Side-chain substitutions in a minibinder against a Streptomyces DUF4352 protein

The starting design is a 63-residue minibinder that lays a strand and a helix against its target, a DUF4352 domain-containing protein from Streptomyces. All structures and binding effects here come from computed models of the complex, not from measurement.

Target sequence: MRGTTASLCLATALLLATGVTGCSDDGEDPPLEIGTTVTRELEGGGKAAYTLKSVIDPAEMKPGELGPLLEGGSWAALELSFENVGEKDIEERPLHRTAVGPREGEKPLGTTATDFEPVQGPALPQVVRLKPGESVEGFLVMEVGRPGPVIGTVTYSPGRSGDIVWQVD

Starting design: MENEKKKFIILAFFNDGGKESEVDGEITKEIYELLKEGLKKAKTFEDIKKLAEEIQKLIDEQQ

Here is the predicted structure of the unmutated complex.
Amino acid sequence: MRGTTASLCLATALLLATGVTGCSDDGEDPPLEIGTTVTRELEGGGKAAYTLKSVIDPAEMKPGELGPLLEGGSWAALELSFENVGEKDIEERPLHRTAVGPREGEKPLGTTATDFEPVQGPALPQVVRLKPGESVEGFLVMEVGRPGPVIGTVTYSPGRSGDIVWQVD
Amino acid sequence: MENEKKKFIILAFFNDGGKESEVDGEITKEIYELLKEGLKKAKTFEDIKKLAEEIQKLIDEQQ
């Protein structure tokens, strides 16, 4: 009888991707289109649905927000939705678990995540806690290291359940 | 109406060849400008790493 394959690969997909080698499967899964909802079963028995609703690249910030950290940088705003579709409380961390990548063949992006607000609407909380049936949506503002539009992908890393990758362009 | 300093939450990843440095927490405008100036002067990833550590100390001290 074959041994059960441990899902240990997912443990390395967390913020610590520079650590031990993860083993996500063969990478055959195509990136998702913007607006596609993905459901993940979480460690501890929770279940969440994630949607990248829009990407505004470049974005304009509400008055009073500070300018970019990087010379030549610009803002992007990612509209995300989180829903608890399971039976246990869940916790998400938009700023810590979201990454952006360049368009295919383009240079890497320097990025930051902030709780700044774009003109389109409110920022997501730093920590999202949802009871069963609850949802939240809002914006996550990222600085990118060059003038937009430059974002090719958005990745959310819910933890051991595996990364979610949306294709922007 | 409140008259408090504006604070921001910054999570920064500075990627150069697969290495990253991180700054996390609420910062004041003054610390944000220090980070910005330090990034302009940084020549190596080691400079960025040191800068990130020093900025993080300042954030922690303001708590």

The binder's first strand pairs with a target strand, with backbone hydrogen bonds from L11 to target A113 and from F13 to target T111. From the second strand, D24 hydrogen-bonds to target H96. The first helix rests K29, Y32, L35, K36 and L39 on a target loop carrying L66 and L69. Each mutant is made from, and compared with, the best design so far, called the template.

Binder A12, in the first strand, lies against target T112. What does A12→L do? Predicted affinity is essentially unchanged, and the template stays. Leucine still touches T112 and also reaches target L69, while the binder shifts its position. The added nonpolar contact may be offset by the cost of making room.

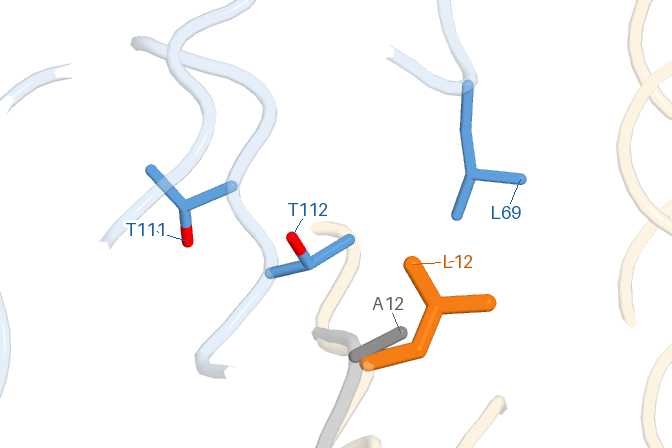
A12→L, with the old side chain in gray, the new one in orange, and target L69, T111 and T112 in blue. These views use one predicted model apiece and draw its polar contacts as dashes; the text goes by what most predictions agree on, which may be fewer bonds.

In the binder's first helix, K36 rests on target L69 and hydrogen-bonds to the backbone of target P68. How does K36→F fare? Predicted affinity falls, and the mutant cannot be placed reliably on the target. A phenyl ring cannot donate a hydrogen bond as lysine does, which may explain the loss.

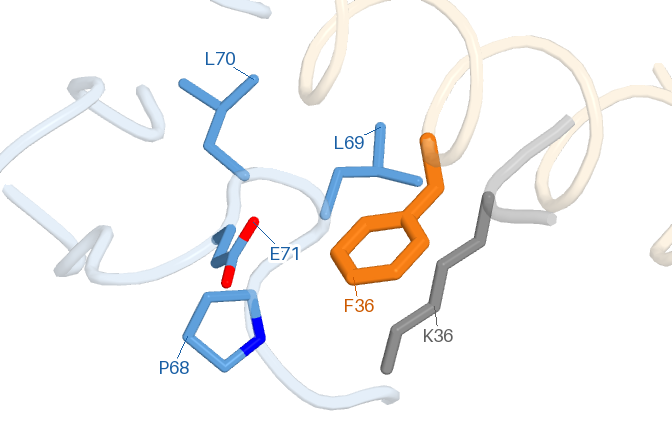
K36→F beside target P68, L69, L70 and E71.

One turn earlier, binder Y32 touches target L66, L69 and F116 and hydrogen-bonds to the backbone of G67. What follows from Y32→D? This mutant is expected to be a much weaker binder. Its binding arrangement is uncertain, but a short, charged side chain is probably a poor replacement for a ring among nonpolar neighbours.

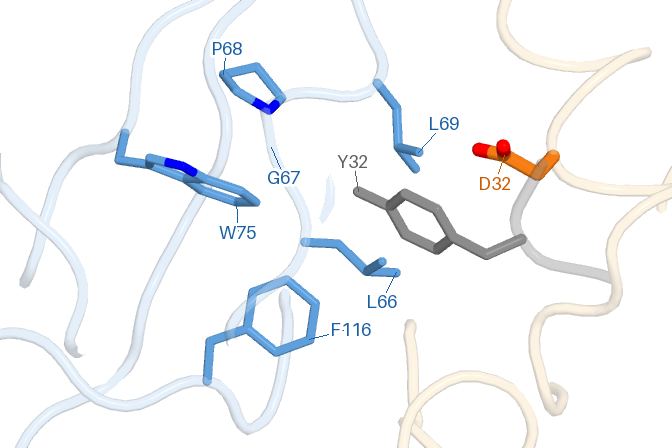
Y32→D with the target's L66 to L69 loop, W75 and F116.

Binder E22, on the second strand, only grazes target H96. What happens when E22→R reverses its charge? Predicted affinity rises sharply, and this mutant becomes the template, so R22 is carried forward. The arginine has no consistent partner on the target, although elsewhere binder K40 now meets target E71. A better charge match with a target rich in acidic residues is plausible, but the contacts alone do not explain so large a gain.

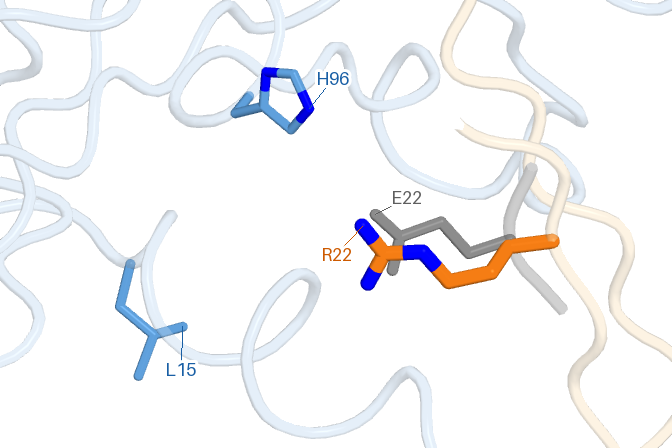
E22→R with target L15 and H96.

Nearby, binder D24 lies against target H96 and hydrogen-bonds to it. What comes of lengthening the acid with D24→E? The predicted effect is about neutral, and aspartate stays. Glutamate keeps both interactions with H96, but the binder moves. Its K7 gains a salt bridge to target E65 and contact with F116, its F8 trades target F116 for H96, and its I9 loses target L95 and a backbone bond to D115. These changes may roughly cancel.

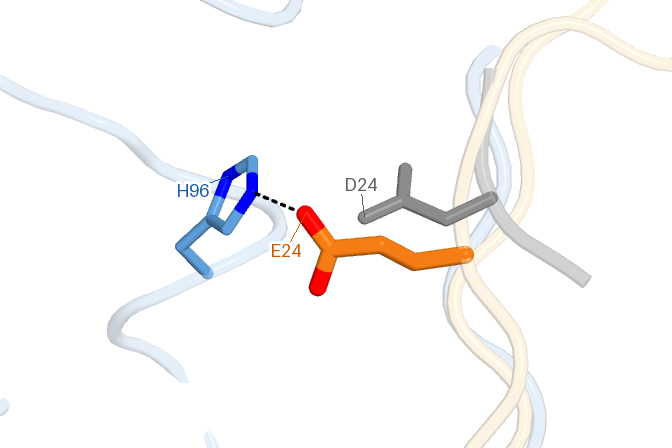
D24→E next to target H96.

And what if D24→H gives target H96 another histidine in place of its aspartate partner? The modelled interface deteriorates. The new ring makes no lasting contact with the target, and the backbone bond between binder F13 and target T111 disappears. A carboxylate, being a good hydrogen-bond acceptor, seems the better match for H96.

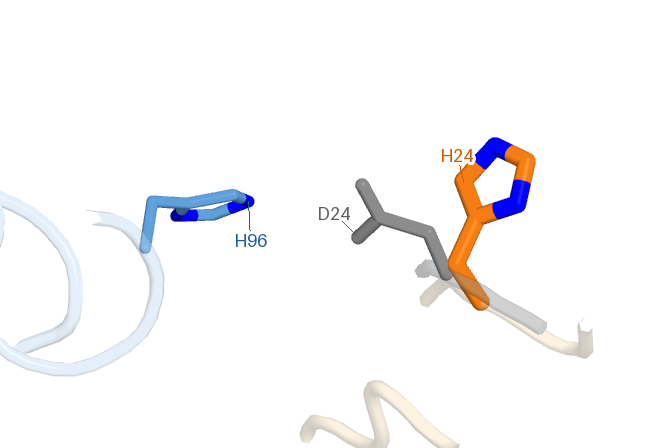
D24→H with target H96.

Binder G17 sits in a loop with no regular target contact. Does G17→E matter? The predicted effect is negative. Glutamate finds no partner either, yet the binder shifts: K7 picks up target E65 and F116, F8 moves from target F116 to L95, and I9 loses target L95 and a backbone bond to D115. Glycine may allow a loop shape that glutamate disfavours, though the contacts do not settle the cause.

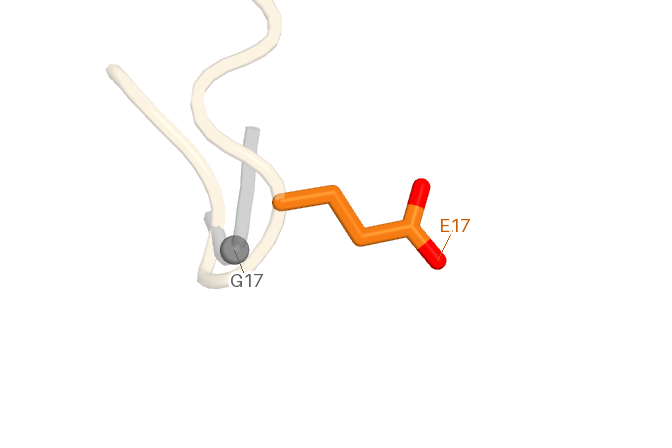
G17→E, with the old binder overlaid on the new pose and no target residue near enough to draw.

Binder D24 reaches target H96 through a charged hydrogen-bonding group. How does D24→T, with a neutral hydroxyl, compare? The substitution is predicted to destabilize the complex. Threonine does not hold on to the target, the binder changes position, and both I9's contact with target L95 and F13's backbone bond to target T111 are lost. Aspartate and glutamate keep the bond to H96 while histidine and threonine do not, which suggests a preference for an acid here.

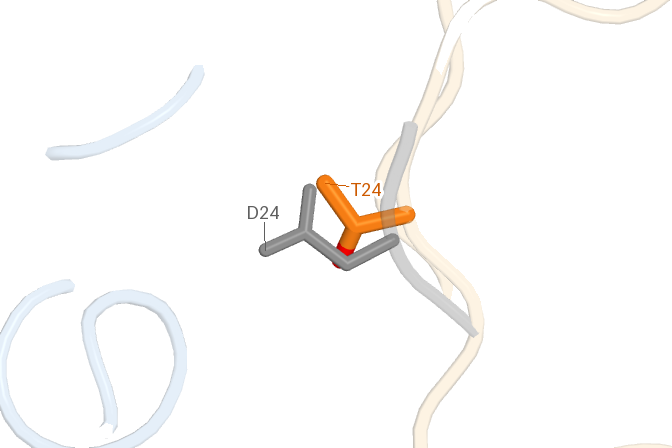
D24→T, with the old binder superimposed on the new pose and no target residue within drawing range.

Binder Y32 sits among target L66, L69 and F116, bonded to the G67 backbone. What does the branched, nonpolar side chain of Y32→I do there? Predicted affinity falls steeply, and no dependable binding position emerges. Hydrophobicity alone appears insufficient, as isoleucine has neither tyrosine's flat ring nor its hydroxyl.

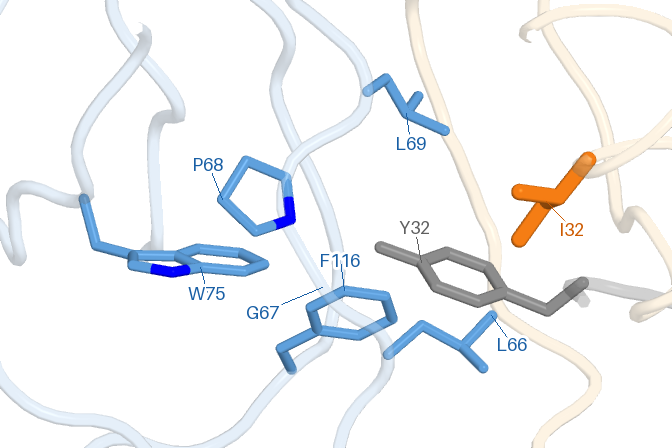
Y32→I among target L66, G67, P68, L69, W75 and F116.

In the binder's first strand, F8 leans on target L66 and F116. What is the effect of F8→P? The modelled interface deteriorates badly. Proline touches target D115 and Q126 instead, and neighbouring binder I9 loses its backbone pairing with D115. The likely costs are the missing aromatic cover over a nonpolar patch and a disturbed strand, and this mutant cannot separate them.

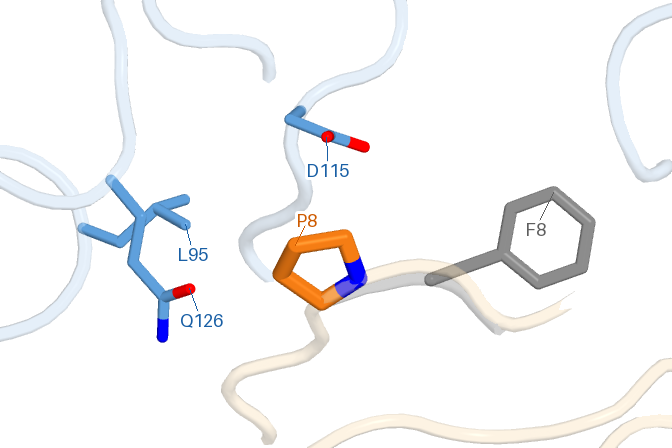
F8→P near target L95, D115 and Q126, with the old binder laid onto the new pose.

Further along, binder F13 engages target T111 through a backbone hydrogen bond. How does F13→Q turn out? It is expected to give a weaker binder. Glutamine only brushes target G110 and T111, and the bond is gone. Although glutamine has the same backbone groups, the phenyl ring may help hold this part of the strand where it can pair.

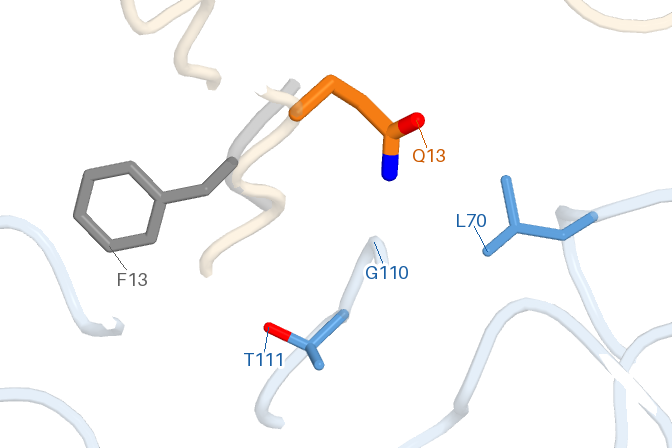
F13→Q near target L70, G110 and T111, with the old binder overlaid on the new pose.

Binder L11 nestles against target L95 and H96 while its backbone pairs with A113. What does a charge do here, as in L11→K? Predicted affinity falls. Lysine keeps all those contacts and even adds a hydrogen bond to the H96 backbone, so the contacts give no direct explanation. Perhaps drawing a charged group partly out of water costs more than the new bond repays.

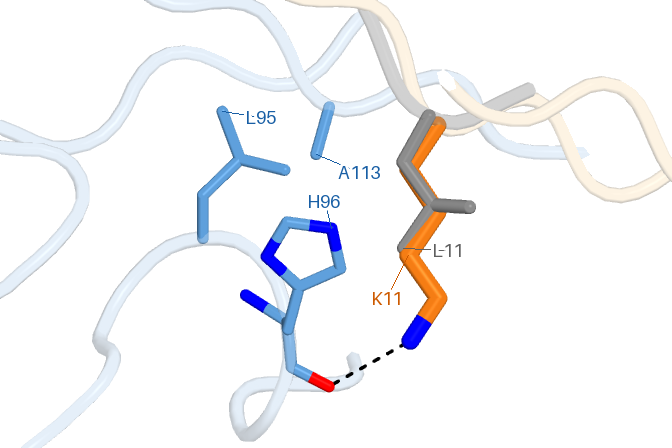
L11→K against target L95, H96 and A113.

With R22 in the template, binder Y32 still faces target L66, L69, F116 and the G67 backbone. What does Y32→D do in this background? The predicted effect is again strongly negative, and the model offers no trustworthy placement. The penalty for trading the ring for a small acid seems to hold whichever charge position 22 carries.

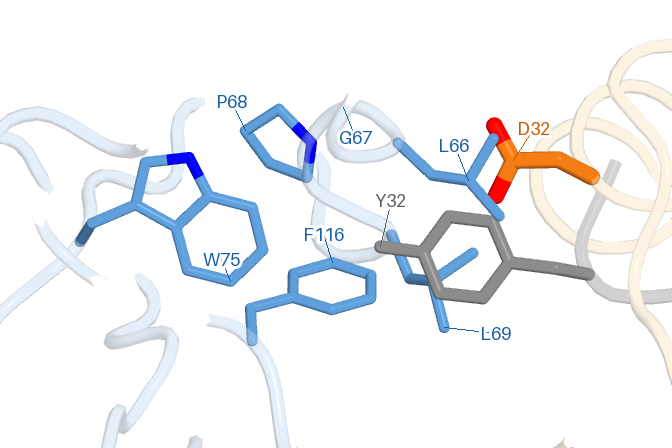
Y32→D shown with target L66 through L69, W75 and F116.

Binder I9 touches target L95, D115 and Q126, and its backbone hydrogen-bonds to D115. Where does I9→H lead? Predicted affinity holds about level, so the template is unchanged. Histidine preserves the backbone bonding, lies against target L95, H96 and Q126, and adds a hydrogen bond to Q126. This partly polar site appears to accept different side chains, and the extra bond may merely replace one to water.

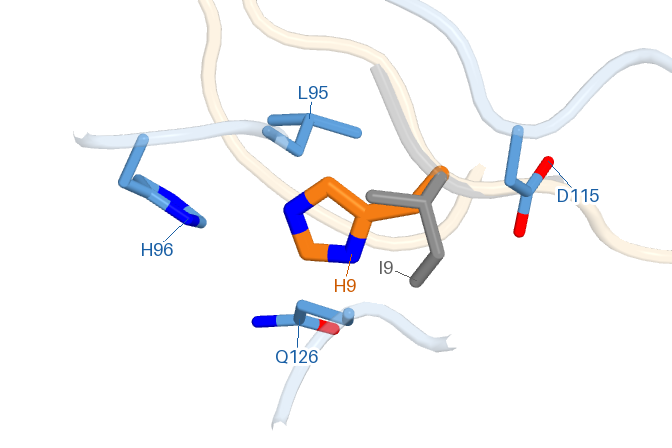
I9→H with target L95, H96, D115 and Q126.

Methionine is long, flexible and nonpolar. What happens when Y32→M sets it where the binder's tyrosine meets target L66, G67, L69 and F116? The substitution is predicted to destabilize the complex severely, leaving the binder's position in doubt. A flexible chain presumably cannot reproduce the ring's broad, rigid surface, and it has no hydroxyl to offer G67.

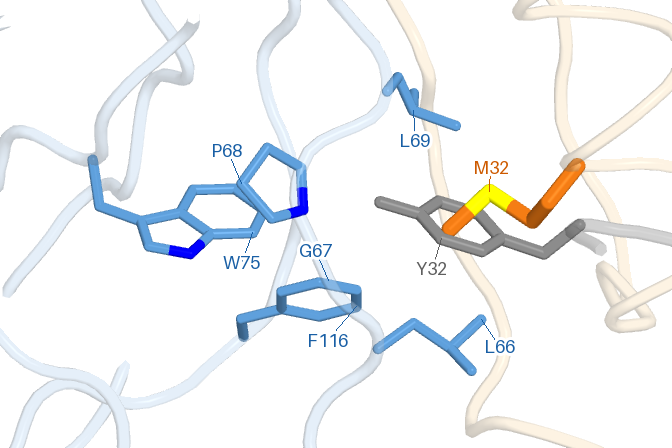
Y32→M beside the target's L66 to L69 loop, W75 and F116.

Further along the binder's first helix, L39 meets target L69, leucine against leucine. What results from L39→E? The mutant is expected to bind far more weakly, and its contacts cannot be read with confidence. A carboxylate probably spoils the nonpolar face that the helix presents to the target loop.

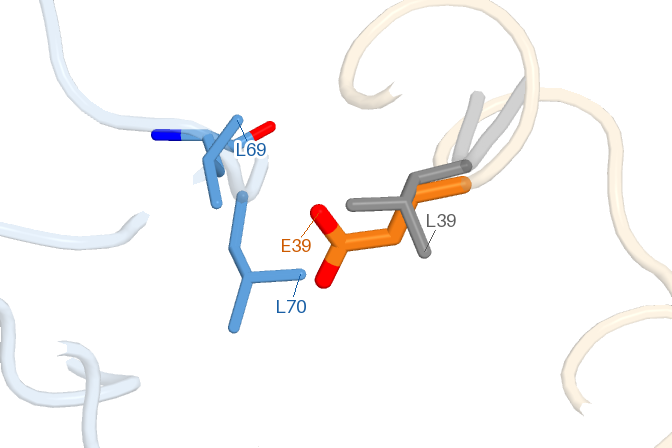
L39→E near target L69 and L70, with the mutant laid onto the earlier design's pose.

Binder Y32 combines contact with target L66, L69 and F116 with a hydrogen bond to G67. How does Y32→K, with a hydrocarbon stem and an amino tip, perform? Predicted affinity falls a long way, and no reliable arrangement is found. Lysine can donate a hydrogen bond, but it brings a charge to a nonpolar site. Like aspartate, isoleucine and methionine, it lacks the hydroxyl-bearing ring that this site seems to favour.

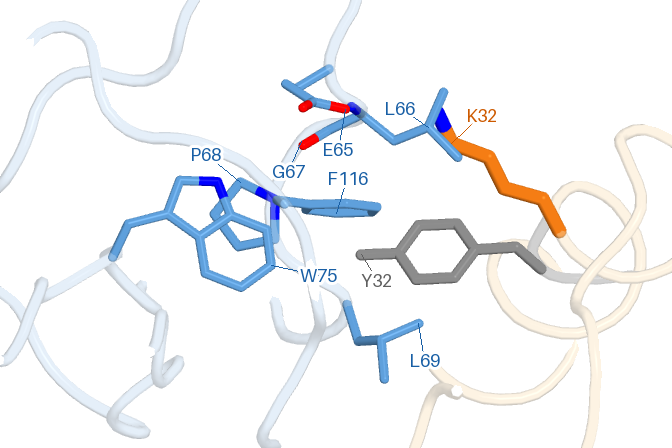
Y32→K with target E65 through L69, W75 and F116, the mutant superimposed on the earlier design's pose.

Back on the first strand, binder I9 contacts target L95, D115 and Q126 and pairs with the D115 backbone. What does I9→P bring? The modelled interface improves, and this mutant becomes the template, carrying P9 along with R22. Proline keeps the same neighbours. It has no amide hydrogen, and the backbone bonding to D115 gives way to a bond from its backbone to target T114. Since isoleucine and histidine fare alike, the gain may come from proline fixing the backbone in a suitable shape.

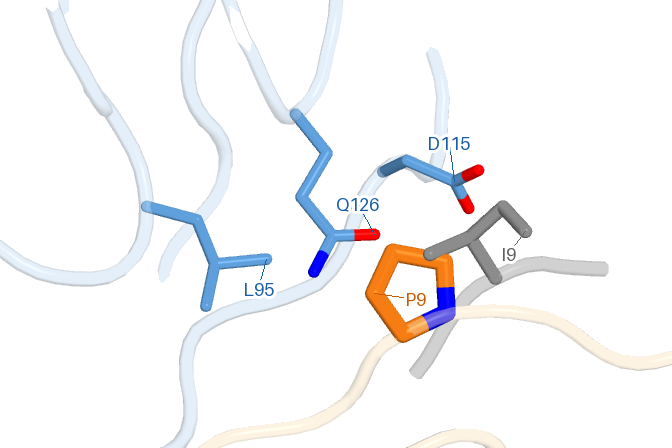
I9→P against target L95, D115 and Q126.

Binder L11 sits on target L95 and H96, its backbone paired with A113. What does the larger, aromatic side chain of L11→F do? The predicted effect is large and negative. Phenylalanine retains those contacts, and binder E26 gains a hydrogen bond to target Q126, so the contacts do not account for the drop. Taken with the lysine mutant, this suggests that leucine's size and shape matter as well as its nonpolar character.

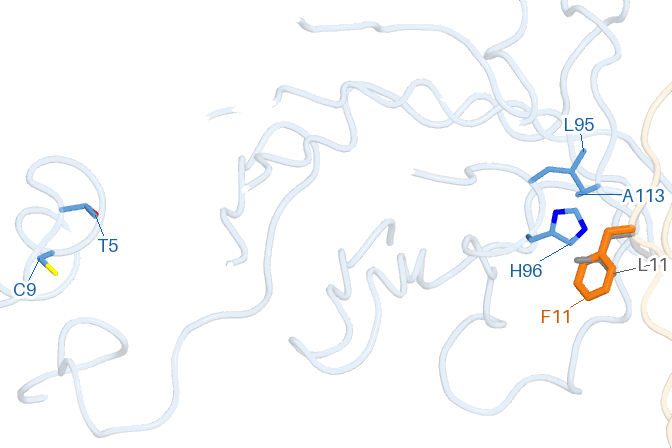
L11→F with target T5, C9, L95, H96 and A113.

The best design overall carries E22→R and I9→P. It is expected to be a much stronger binder than the starting design, and its interface is modelled with confidence.

Final design: MENEKKKFPILAFFNDGGKESRVDGEITKEIYELLKEGLKKAKTFEDIKKLAEEIQKLIDEQQ

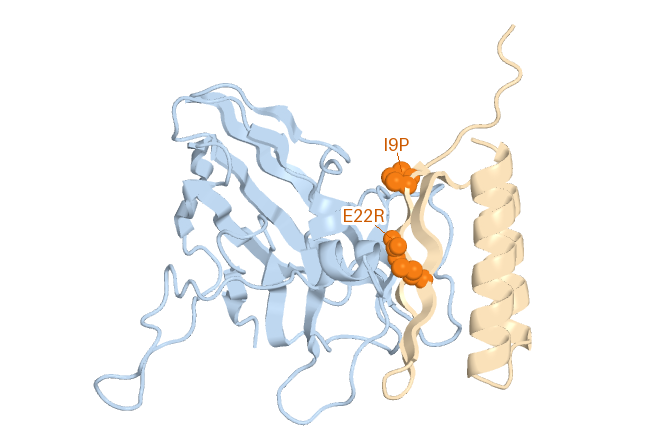
The whole final complex, with the target in pale blue, the binder in pale orange, and the substituted side chains P9 and R22 as orange spheres.

What, then, does this target want from a binder? The predictions favour nonpolar cover over target L66, L69 and F116, supplied by binder F8, Y32 and L39. Tyrosine at 32 also bonds to the target's G67 backbone, and every replacement tried there sharply lowers predicted affinity. At 36, lysine, which bonds to the backbone of the same loop, is preferred to phenylalanine.

They also favour a first strand paired with target T111 and A113, with leucine at 11 and phenylalanine at 13. Position 9 is more permissive and does best with proline. On the second strand, the models prefer an acid at 24 to engage target H96, and arginine over glutamate at 22, although that arginine has no steady contact.

The predictions argue against proline at 8, lysine or phenylalanine at 11, glutamine at 13, histidine or threonine at 24, and glutamate at 17 or 39. They also caution against trusting an added contact on its own, since new hydrogen bonds here can accompany unchanged or lower predicted affinity.